# An antibody Fv against a bacteriocin immunity protein

An arginine, offering both a positive charge and a long flank to pack against, sits in a loop among the helices of this site. It belongs to the target, a bacteriocin immunity protein from Lactiplantibacillus, and the binder is an antibody Fv. All structures and binding effects described here are inferred by computation, not observed in experiments.

Target sequence: MFLKSKRPAILNQVGDLVQNSTISPAERQLLLAAQKGLASGHYDEQVAQQLKRQLSVLAMNRHLTPAMTSFFIELSRQYLGYGQRGMVSLW

Starting design: VH: QVQLPESGPRLVKPSETLSLTCSVSGESITSEVNYWTWIRQHPGKGLEWIGNIYHSGTTQYSPSLKTRLTISIDTSKNQFYLRLNSATAADTAVYYCARKTLTLDSSGRAAYIIDVWGQGTTVTVSS VL: DIVMTQSPLSLPVTPGEPASISCRSSQSVGDSGGYSYLDWYLQKPGQSPQLLIYLVSNRASGVPDRFSGSGSGTYFTLKISRVEAEDVGVYYCMQDYQQLETFGQGTKVEIK

Structure prediction before any mutation:
Amino acid sequence: MFLKSKRPAILNQVGDLVQNSTISPAERQLLLAAQKGLASGHYDEQVAQQLKRQLSVLAMNRHLTPAMTSFFIELSRQYLGYGQRGMVSLW
Amino acid sequence: QVQLPESGPRLVKPSETLSLTCSVSGESITSEVNYWTWIRQHPGKGLEWIGNIYHSGTTQYSPSLKTRLTISIDTSKNQFYLRLNSATAADTAVYYCARKTLTLDSSGRAAYIIDVWGQGTTVTVSS
Amino acid sequence: DIVMTQSPLSLPVTPGEPASISCRSSQSVGDSGGYSYLDWYLQKPGQSPQLLIYLVSNRASGVPDRFSGSGSGTYFTLKISRVEAEDVGVYYCMQDYQQLETFGQGTKVEIK
């Protein structure tokens, strides 16, 4: 059903999360880099993929805060990390 | 619905390699919030964790099995695999693959849980 | 290696009565923030295991509220307020501290 969205709605939340007082300095730095990438016109898919990779390391080490855990889960749901150009798998 | 059928030979001779496949359906094996898990259950005994693999190939292994153990993943086939070298009778068990996924508790704390399990396959190591 | 020890190993029950299972770890399964990485699983006869409780006290989706978990440090308890016939099976605690998982030996709950 959902082969649309050039920018998943979740990426629109990066700016708000950067200002969230409950996230860690490490999390904030990742969000700032993503925000800069989005503002610089980098492809949303590339920014999302990099952010997911970085957040997965924090998740594995149990270093994600609640707000960022919620964000990571939804980012991963809205962006499947499959390297296929332009083809969204719906399975 | 996510399903995780296990497959592979049910009889393995001692000293040979025990090899199993888990075929993931209903979800991409590349989801960043999931680890893919092997767990076994010895006859008349309890559950024993074997190891996890992430879609990148990163693994976590049980220390007791680590020297004989390889878990691998093929994202193009949506499958992950168990190889246990130098099998002995002590490796006779029901083998499960499972999904370890990220969730939140009621207070917002992050947790990994094993929420989907395969049906299990019995492997016997015997002459 | 963190060893998880359950008690009792066999628990015959009468339907309608409460049941309690304890789980003790050989060392803390929590971080300094008071979190304990302790889950409970149920394996009903002929089935694969299923998650009941995670992070000590959180019921998984679809788990009835007659199941509750508690504990901290090295001692944890699963309680069933009123056992039903469908609750028979083997209950396992599991720790996931530092990404090295270990299960308890299991508690078989059966109707006496």

Numbering is sequential along each chain and follows no antibody scheme. Binder residues are marked VH or VL, and unmarked residues belong to the target. Each candidate is built on, and compared with, the best design so far, called the reference.

## 1. VH S31N + VH S56T + VL G33N

VH Ser31 in CDR-H1, VH Ser56 in CDR-H2 and VL Gly33 in CDR-L1 have no steady contact with the target. Once these edits are made, binding is expected to increase, and the candidate becomes the reference.

VH Asn31 now grazes Ser76, while the other new residues stay out of contact. So light a touch hardly explains the gain, and no single edit can be credited.

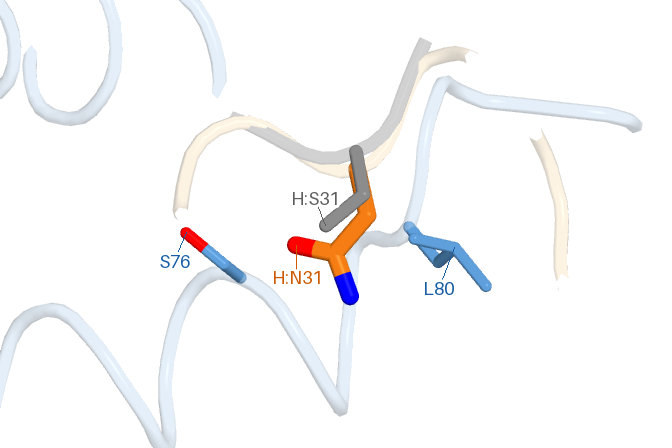
VH S31N is shown near Ser76 and Leu80, with the old side chain gray, the new one orange and target residues blue. Each close-up shows one of several predicted models, with close polar atoms joined by dashes; only those that persist from model to model count as bonds in the text.

## 2. VH G108P + VH A110K + VL Y37D

In CDR-H3, VH Gly108 brushes Pro66 and VH Ala110 rests against Thr69, while VL Tyr37 in CDR-L1 lies against Arg62. Carrying these edits, the binder is predicted to bind far worse than the reference.

No reliable pose emerges. Proline may constrain the loop, lysine may crowd alanine's space, and aspartate, although opposite in charge to Arg62, lacks tyrosine's broad packing face.

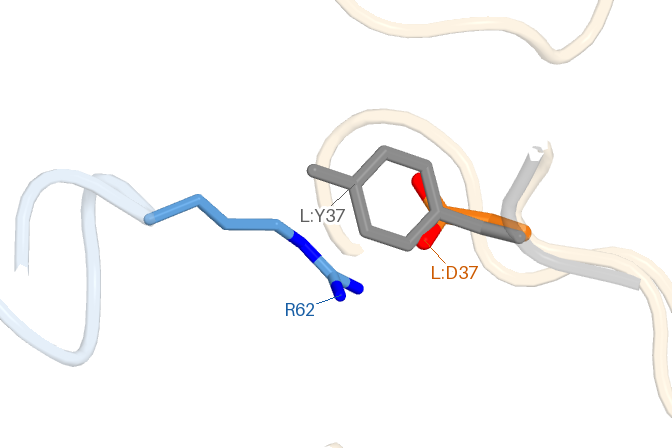
VL Y37D is shown beside Arg62, with the variant laid onto the earlier design's pose.

## 3. VH T30S + VH A110W

VH Thr30 in CDR-H1 lightly touches Gly81, and VH Ala110 sits against Thr69. With these edits, the modelled complex seems much more loosely bound.

The binder cannot be placed with confidence. Trading a methyl group for an indole ring is the more drastic change, but this pair alone cannot assign the blame.

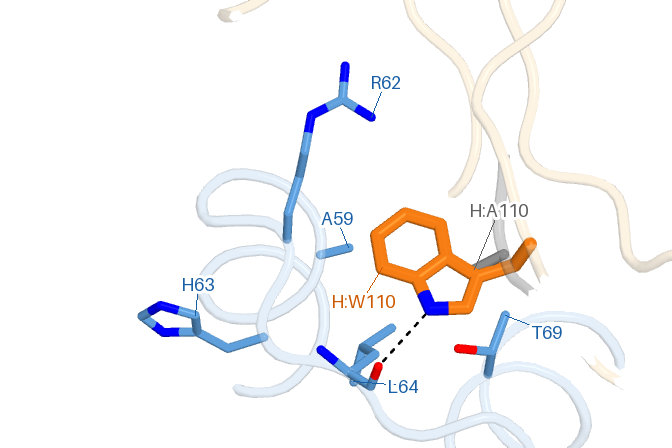
VH A110W is shown with Ala59, Arg62, His63, Leu64 and Thr69.

## 4. VH A110W

Here only VH Ala110, the small neighbor of Thr69, is replaced. The edit makes predicted binding much weaker.

Again the pose is uncertain, so tryptophan does this damage without any change at VH position 30. The likely reason is too little room between CDR-H3 and the target for a large side chain.

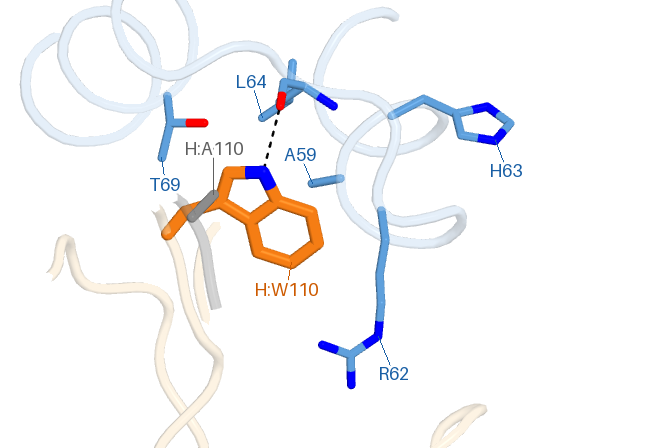
VH A110W is shown among Ala59, Arg62, His63, Leu64 and Thr69.

## 5. VH E32I

VH Glu32 in CDR-H1 packs against Lys52 and Phe72 and forms a salt bridge with the lysine. In silico, VH E32I should sharply lower affinity for the target.

Isoleucine still meets both residues and adds Ser76, but the salt bridge disappears and the binder shifts. This isolated edit suggests that nonpolar packing cannot replace the charge pair, which may also help hold the binder in register.

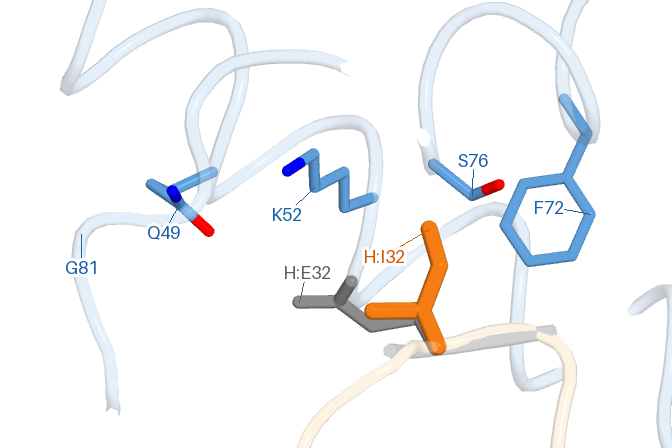
VH E32I is shown with Gln49, Lys52, Phe72, Ser76 and Gly81.

## 6. VH V33P + VL Q99N

VH Val33 in CDR-H1 nestles against Phe72 and Ile73, and VL Gln99 in CDR-L3 hydrogen-bonds to the backbone of Met60. Predicted binding suffers badly with this pair.

No dependable arrangement is found. Proline could distort CDR-H1 next to the salt bridge, and asparagine, one methylene shorter than glutamine, might fall short of Met60.

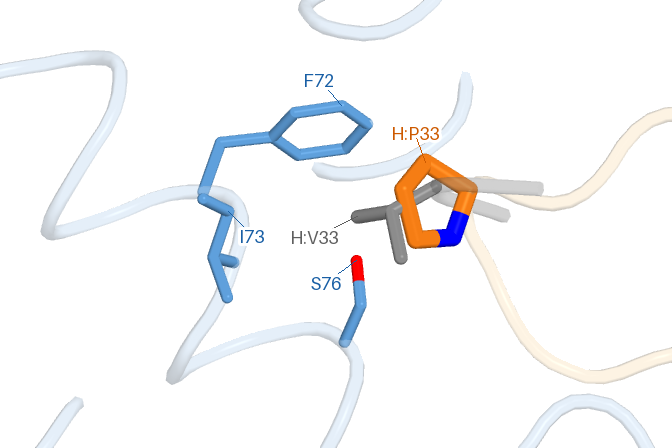
VH V33P is shown near Phe72, Ile73 and Ser76.

## 7. VH T30D + VH N31E + VH E32L

VH Thr30 and VH Asn31 skim Gly81 and Ser76, respectively, and VH Glu32 engages Lys52 and Phe72. Once this stretch is rewritten, binding is expected to decrease relative to the reference.

The pose shifts. VH Asp30 meets Tyr82 and Gly83, VH Glu31 grazes Ser76, Leu80 and Gly81, and VH Leu32 lies against Lys52, Arg53 and Phe72. VH Tyr54 also gains contact with Met60. Neither new carboxylate pairs with Lys52, so placing negative charge nearby apparently does not restore what is lost.

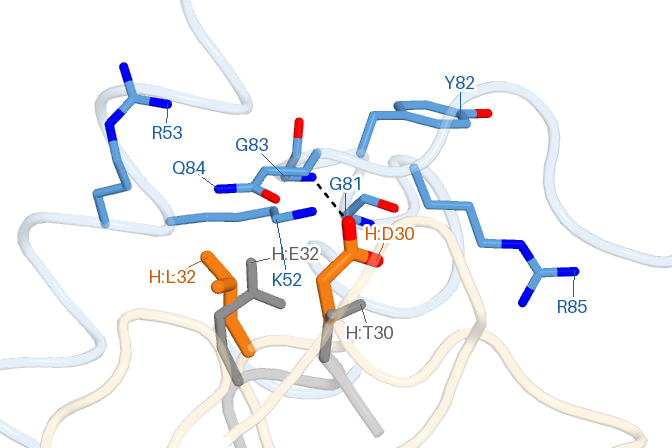
VH E32L and VH T30D are shown with Lys52, Arg53 and the stretch from Gly81 to Arg85.

## 8. VH T103I + VH G108Y + VL D96L

In CDR-H3, VH Thr103 brushes Thr69 and Ile73, and VH Gly108 brushes Pro66. VL Asp96 in CDR-L3 holds Arg62 through a salt bridge and a backbone hydrogen bond. Carrying these edits, the binder is predicted to bind worse than the reference.

VH Ile103 keeps the same light contacts, and both VH Tyr108 and VH Leu104 now pack against Pro66. VL Leu96 retains the backbone bond but cannot form the salt bridge, a loss that plausibly outweighs the extra packing.

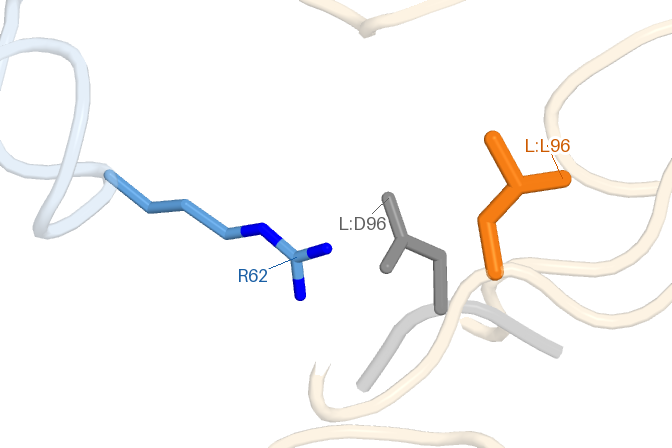
VL D96L is shown beside Arg62.

## 9. VH T30H + VH V33L + VH L102T

VH Thr30 lies at the edge of Gly81. VH Val33 and VH Leu102 of CDR-H3 share Phe72 and Ile73, with the leucine also covering Thr69. With these edits, the computed complex seems far more loosely bound.

In a shifted pose, VH His30 packs against Gly81 and VH Leu33 adds Ser76, but VH Thr102 keeps only Ile73. Elsewhere, VH Tyr35 gains packing with Met60 and VH Leu104 with Ile73, and VH Tyr112 bonds to the Ala59 backbone. These scattered gains may not compensate for a shorter, more polar side chain on the hydrophobic patch.

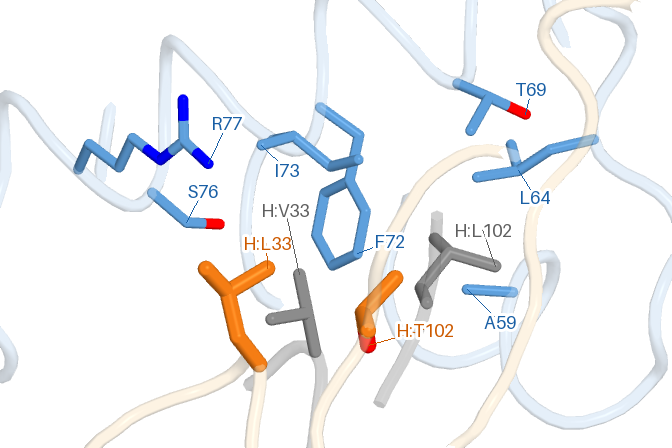
VH V33L and VH L102T are shown with neighbors including Thr69, Phe72, Ile73 and Ser76.

## 10. VH R109N + VL E101I

Neither VH Arg109 in CDR-H3 nor VL Glu101 in CDR-L3 steadily touches the target. Together, the edits make predicted binding stronger, and this candidate becomes the reference.

The replacements also stay out of contact, but VH Leu104 gains packing against Pro66. An indirect effect on loop shape is possible, although the contacts do not reveal which edit matters.

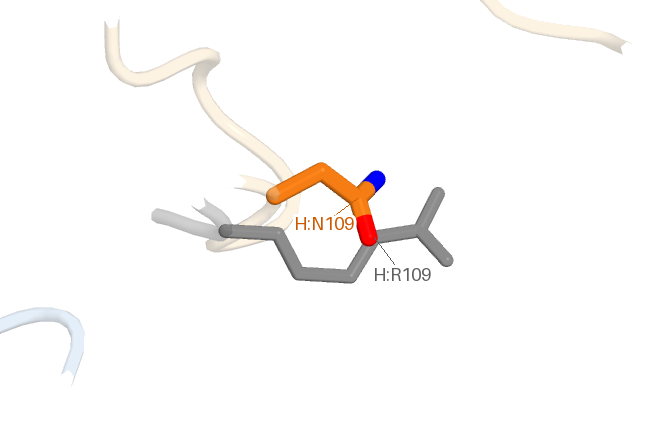
VH R109N is shown with no target residue close enough to be drawn.

## 11. VH A110W

VH Ala110 still rests on Thr69, now with VH Asn109 beside it. In silico, tryptophan in this setting should greatly lower affinity.

This time a pose is available. VH Trp110 packs against Arg62, Leu64 and Thr69 and hydrogen-bonds to the Leu64 backbone. However, VH Leu102 loses Thr69 and VH Leu104 loses Pro66. The ring seems to make its own contacts by displacing its neighbors, consistent with a position that needs a small residue.

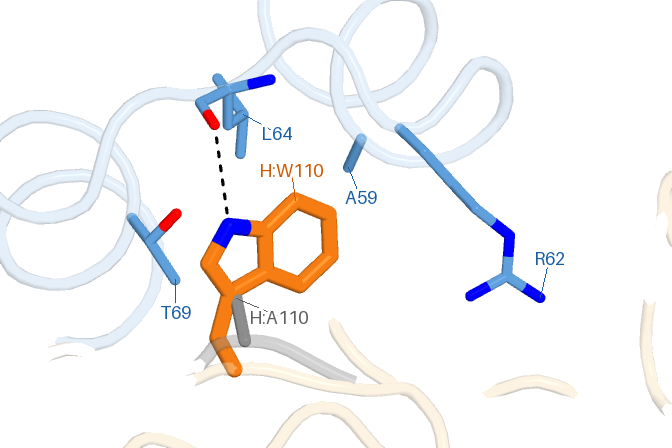
VH A110W is shown with Ala59, Arg62, Leu64 and Thr69.

## 12. VH E32Q + VH V33T + VH T56I

VH Glu32 pairs with Lys52 and touches Phe72, VH Val33 covers Phe72 and Ile73, and VH Thr56 has no steady partner. Under this combination, predicted binding suffers severely.

VH Gln32 and VH Thr33 preserve the packing, and VH Ile56 remains out of contact. Similar shapes evidently need not suffice: glutamine lacks the charge for the salt bridge, and threonine brings a hydroxyl to a nonpolar surface. Either could contribute.

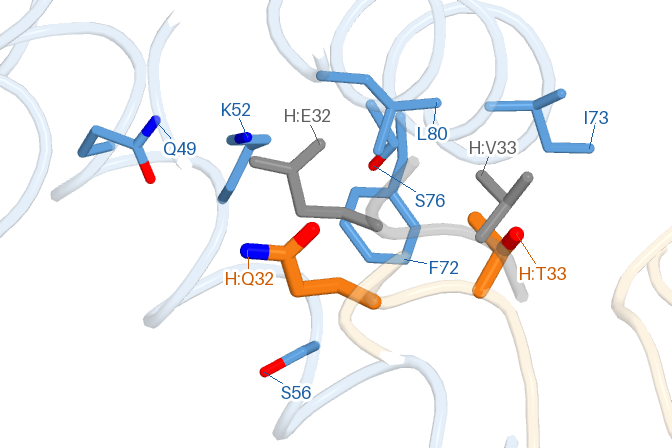
VH E32Q and VH V33T are shown with neighbors including Lys52, Ser56, Phe72 and Ile73.

## 13. VH L102V + VH L104I

VH Leu102 covers Thr69, Phe72 and Ile73, and VH Leu104 covers Pro66, Thr69 and Ser70. Once both are exchanged, binding is expected to fall far below that of the reference.

No convincing pose results. Valine and isoleucine remain hydrophobic, but both branch closer to the backbone than leucine, and valine is shorter. Reach and shape probably matter along this helix.

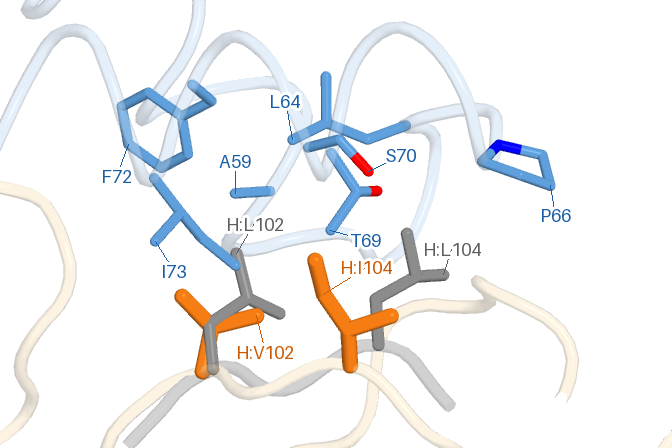
VH L104I and VH L102V are shown with neighbors including Pro66, Thr69, Ser70, Phe72 and Ile73.

## 14. VH L104A + VL D96S

VH Leu104 lies across Pro66, Thr69 and Ser70, while VL Asp96 grips Arg62. Carrying these smaller replacements, the binder is predicted to bind worse than the reference.

The binder shifts, leaving VH Ala104 only grazing Thr69 and Ile73. VL Ser96 makes faint contact with Arg62, without the salt bridge or backbone bond. Packing and charge pairing are lost together, so their costs cannot be separated.

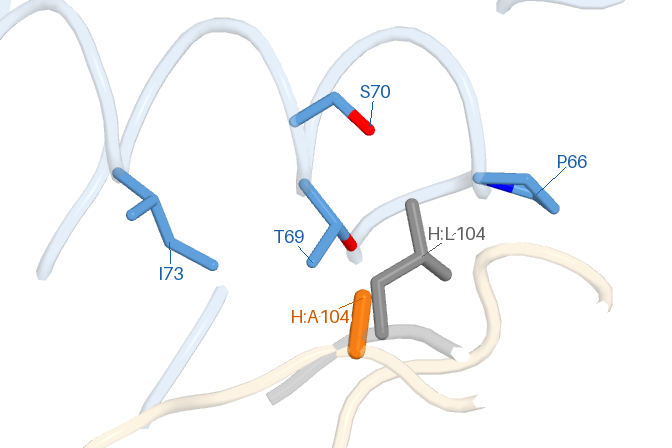
VH L104A is shown with Pro66, Thr69, Ser70 and Ile73.

## 15. VH N31S + VH E32L

VH Asn31 brushes Ser76, and VH Glu32 contacts Lys52 and Phe72. With the starting serine restored and leucine beside it, the modelled complex seems much more loosely bound.

Its geometry is unresolved. The lost charge is again a likely cause. Leucine accompanies a smaller decline in candidate 7, so the surrounding residues may influence the cost.

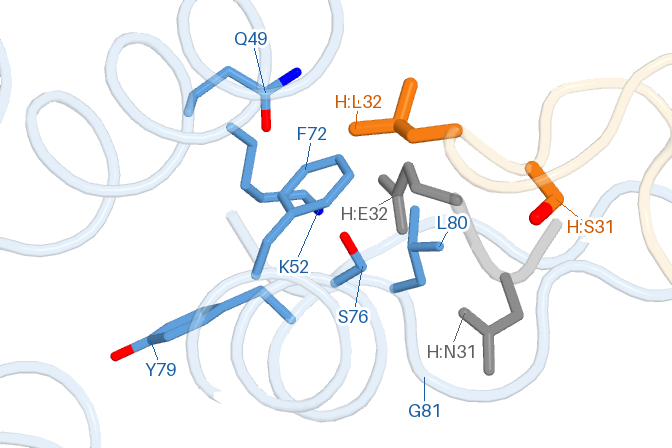
VH E32L and VH N31S are shown with neighbors including Lys52, Phe72, Ser76 and Leu80.

## 16. VH E32G + VL Y37L

VH Glu32 meets Lys52 and Phe72, and VL Tyr37 flanks Arg62. These edits make predicted binding far weaker.

No trustworthy pose is obtained. Glycine removes both charge and side-chain packing, and leucine lacks the flat ring that can lie along an arginine. The binder may thus lose support at both basic residues.

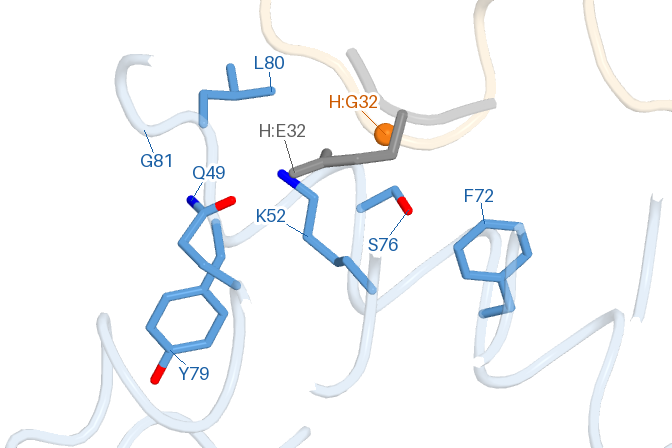
VH E32G is shown with neighbors including Gln49, Lys52, Phe72 and Ser76.

## 17. VH Y54R

VH Tyr54 in CDR-H2 only skims the target's Ser56. In silico, VH Y54R should raise affinity, and the candidate becomes the reference.

Arginine itself touches Ser56 and Met60 only lightly. The clearer change is at VH Thr30, which now packs against Gly81 and hydrogen-bonds to its backbone, including a bond between the two main chains. The gain belongs to this single edit but appears indirect, perhaps because CDR-H1 settles closer to the target loop.

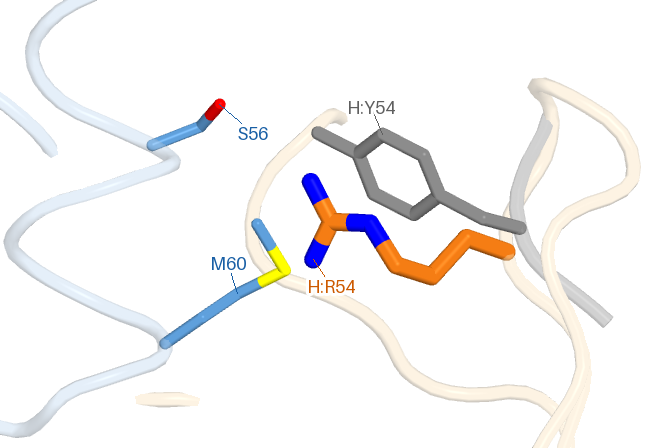
VH Y54R is shown near the target's Ser56 and Met60.

## 18. VL D96Y + VL Q99V

VL Asp96 secures Arg62, and VL Gln99 bonds to the Met60 backbone. With both replaced, predicted binding suffers heavily.

The binder adopts a different pose, in which VL Tyr96 has no steady contact and VL Val99 meets Gln19 and Arg28, outside the original site. The polar contacts of CDR-L3 therefore seem to help determine where the antibody sits.

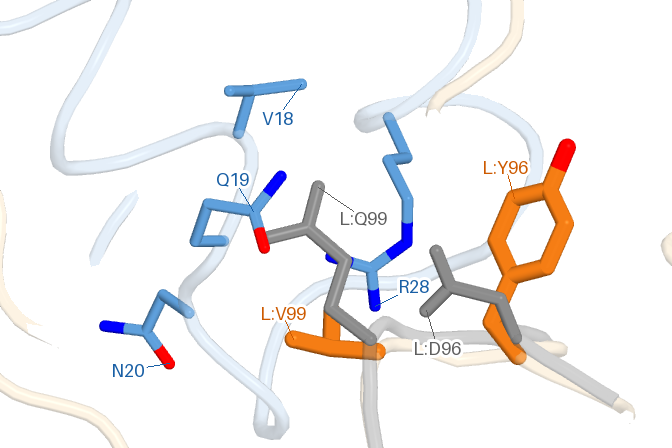
VL Q99V and VL D96Y are shown with Val18, Gln19, Asn20 and Arg28, with the old binder laid onto the new pose.

## The resulting design

Candidate 17 is the best overall, with a confidently modelled interface and predicted binding far better than at the start. It carries VH S31N + VH Y54R + VH S56T + VH R109N + VL G33N + VL E101I.

Final design: VH: QVQLPESGPRLVKPSETLSLTCSVSGESITNEVNYWTWIRQHPGKGLEWIGNIRHTGTTQYSPSLKTRLTISIDTSKNQFYLRLNSATAADTAVYYCARKTLTLDSSGNAAYIIDVWGQGTTVTVSS VL: DIVMTQSPLSLPVTPGEPASISCRSSQSVGDSNGYSYLDWYLQKPGQSPQLLIYLVSNRASGVPDRFSGSGSGTYFTLKISRVEAEDVGVYYCMQDYQQLITFGQGTKVEIK

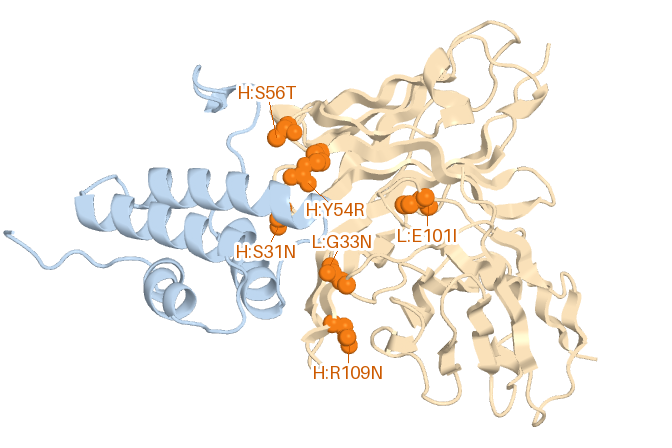
The whole final complex is shown with the target pale blue, the binder pale orange and side chains that differ from the start as orange spheres.

## What this target wants from a binder

The predictions favor an acidic partner for each of two basic residues. VH Glu32 pairs with Lys52, and in the final model also hydrogen-bonds to Ser56. VL Asp96 pairs with Arg62, supported by the ring of VL Tyr37. The evidence is firmer for VH Glu32, since the VL positions change only in combination with others.

They also favor closely fitted nonpolar side chains along the helix from Pro66 to Ile73: VH Val33, VH Leu102, VH Leu104 and a small residue at VH position 110. Hydrogen bonds to the target backbone complete the interface, from VH Tyr112 to Ala59, VL Gln99 to Met60, VH Thr30 to Gly81 and framework VH Thr75 to Gln84.

The predicted gains come from positions with little or no initial contact, with arginine at VH position 54 the only one isolated. The changes to avoid are neutralizing either acidic partner, enlarging VH Ala110, and shortening or reshaping the CDR-H3 leucines, even when the replacement offers new contacts of its own.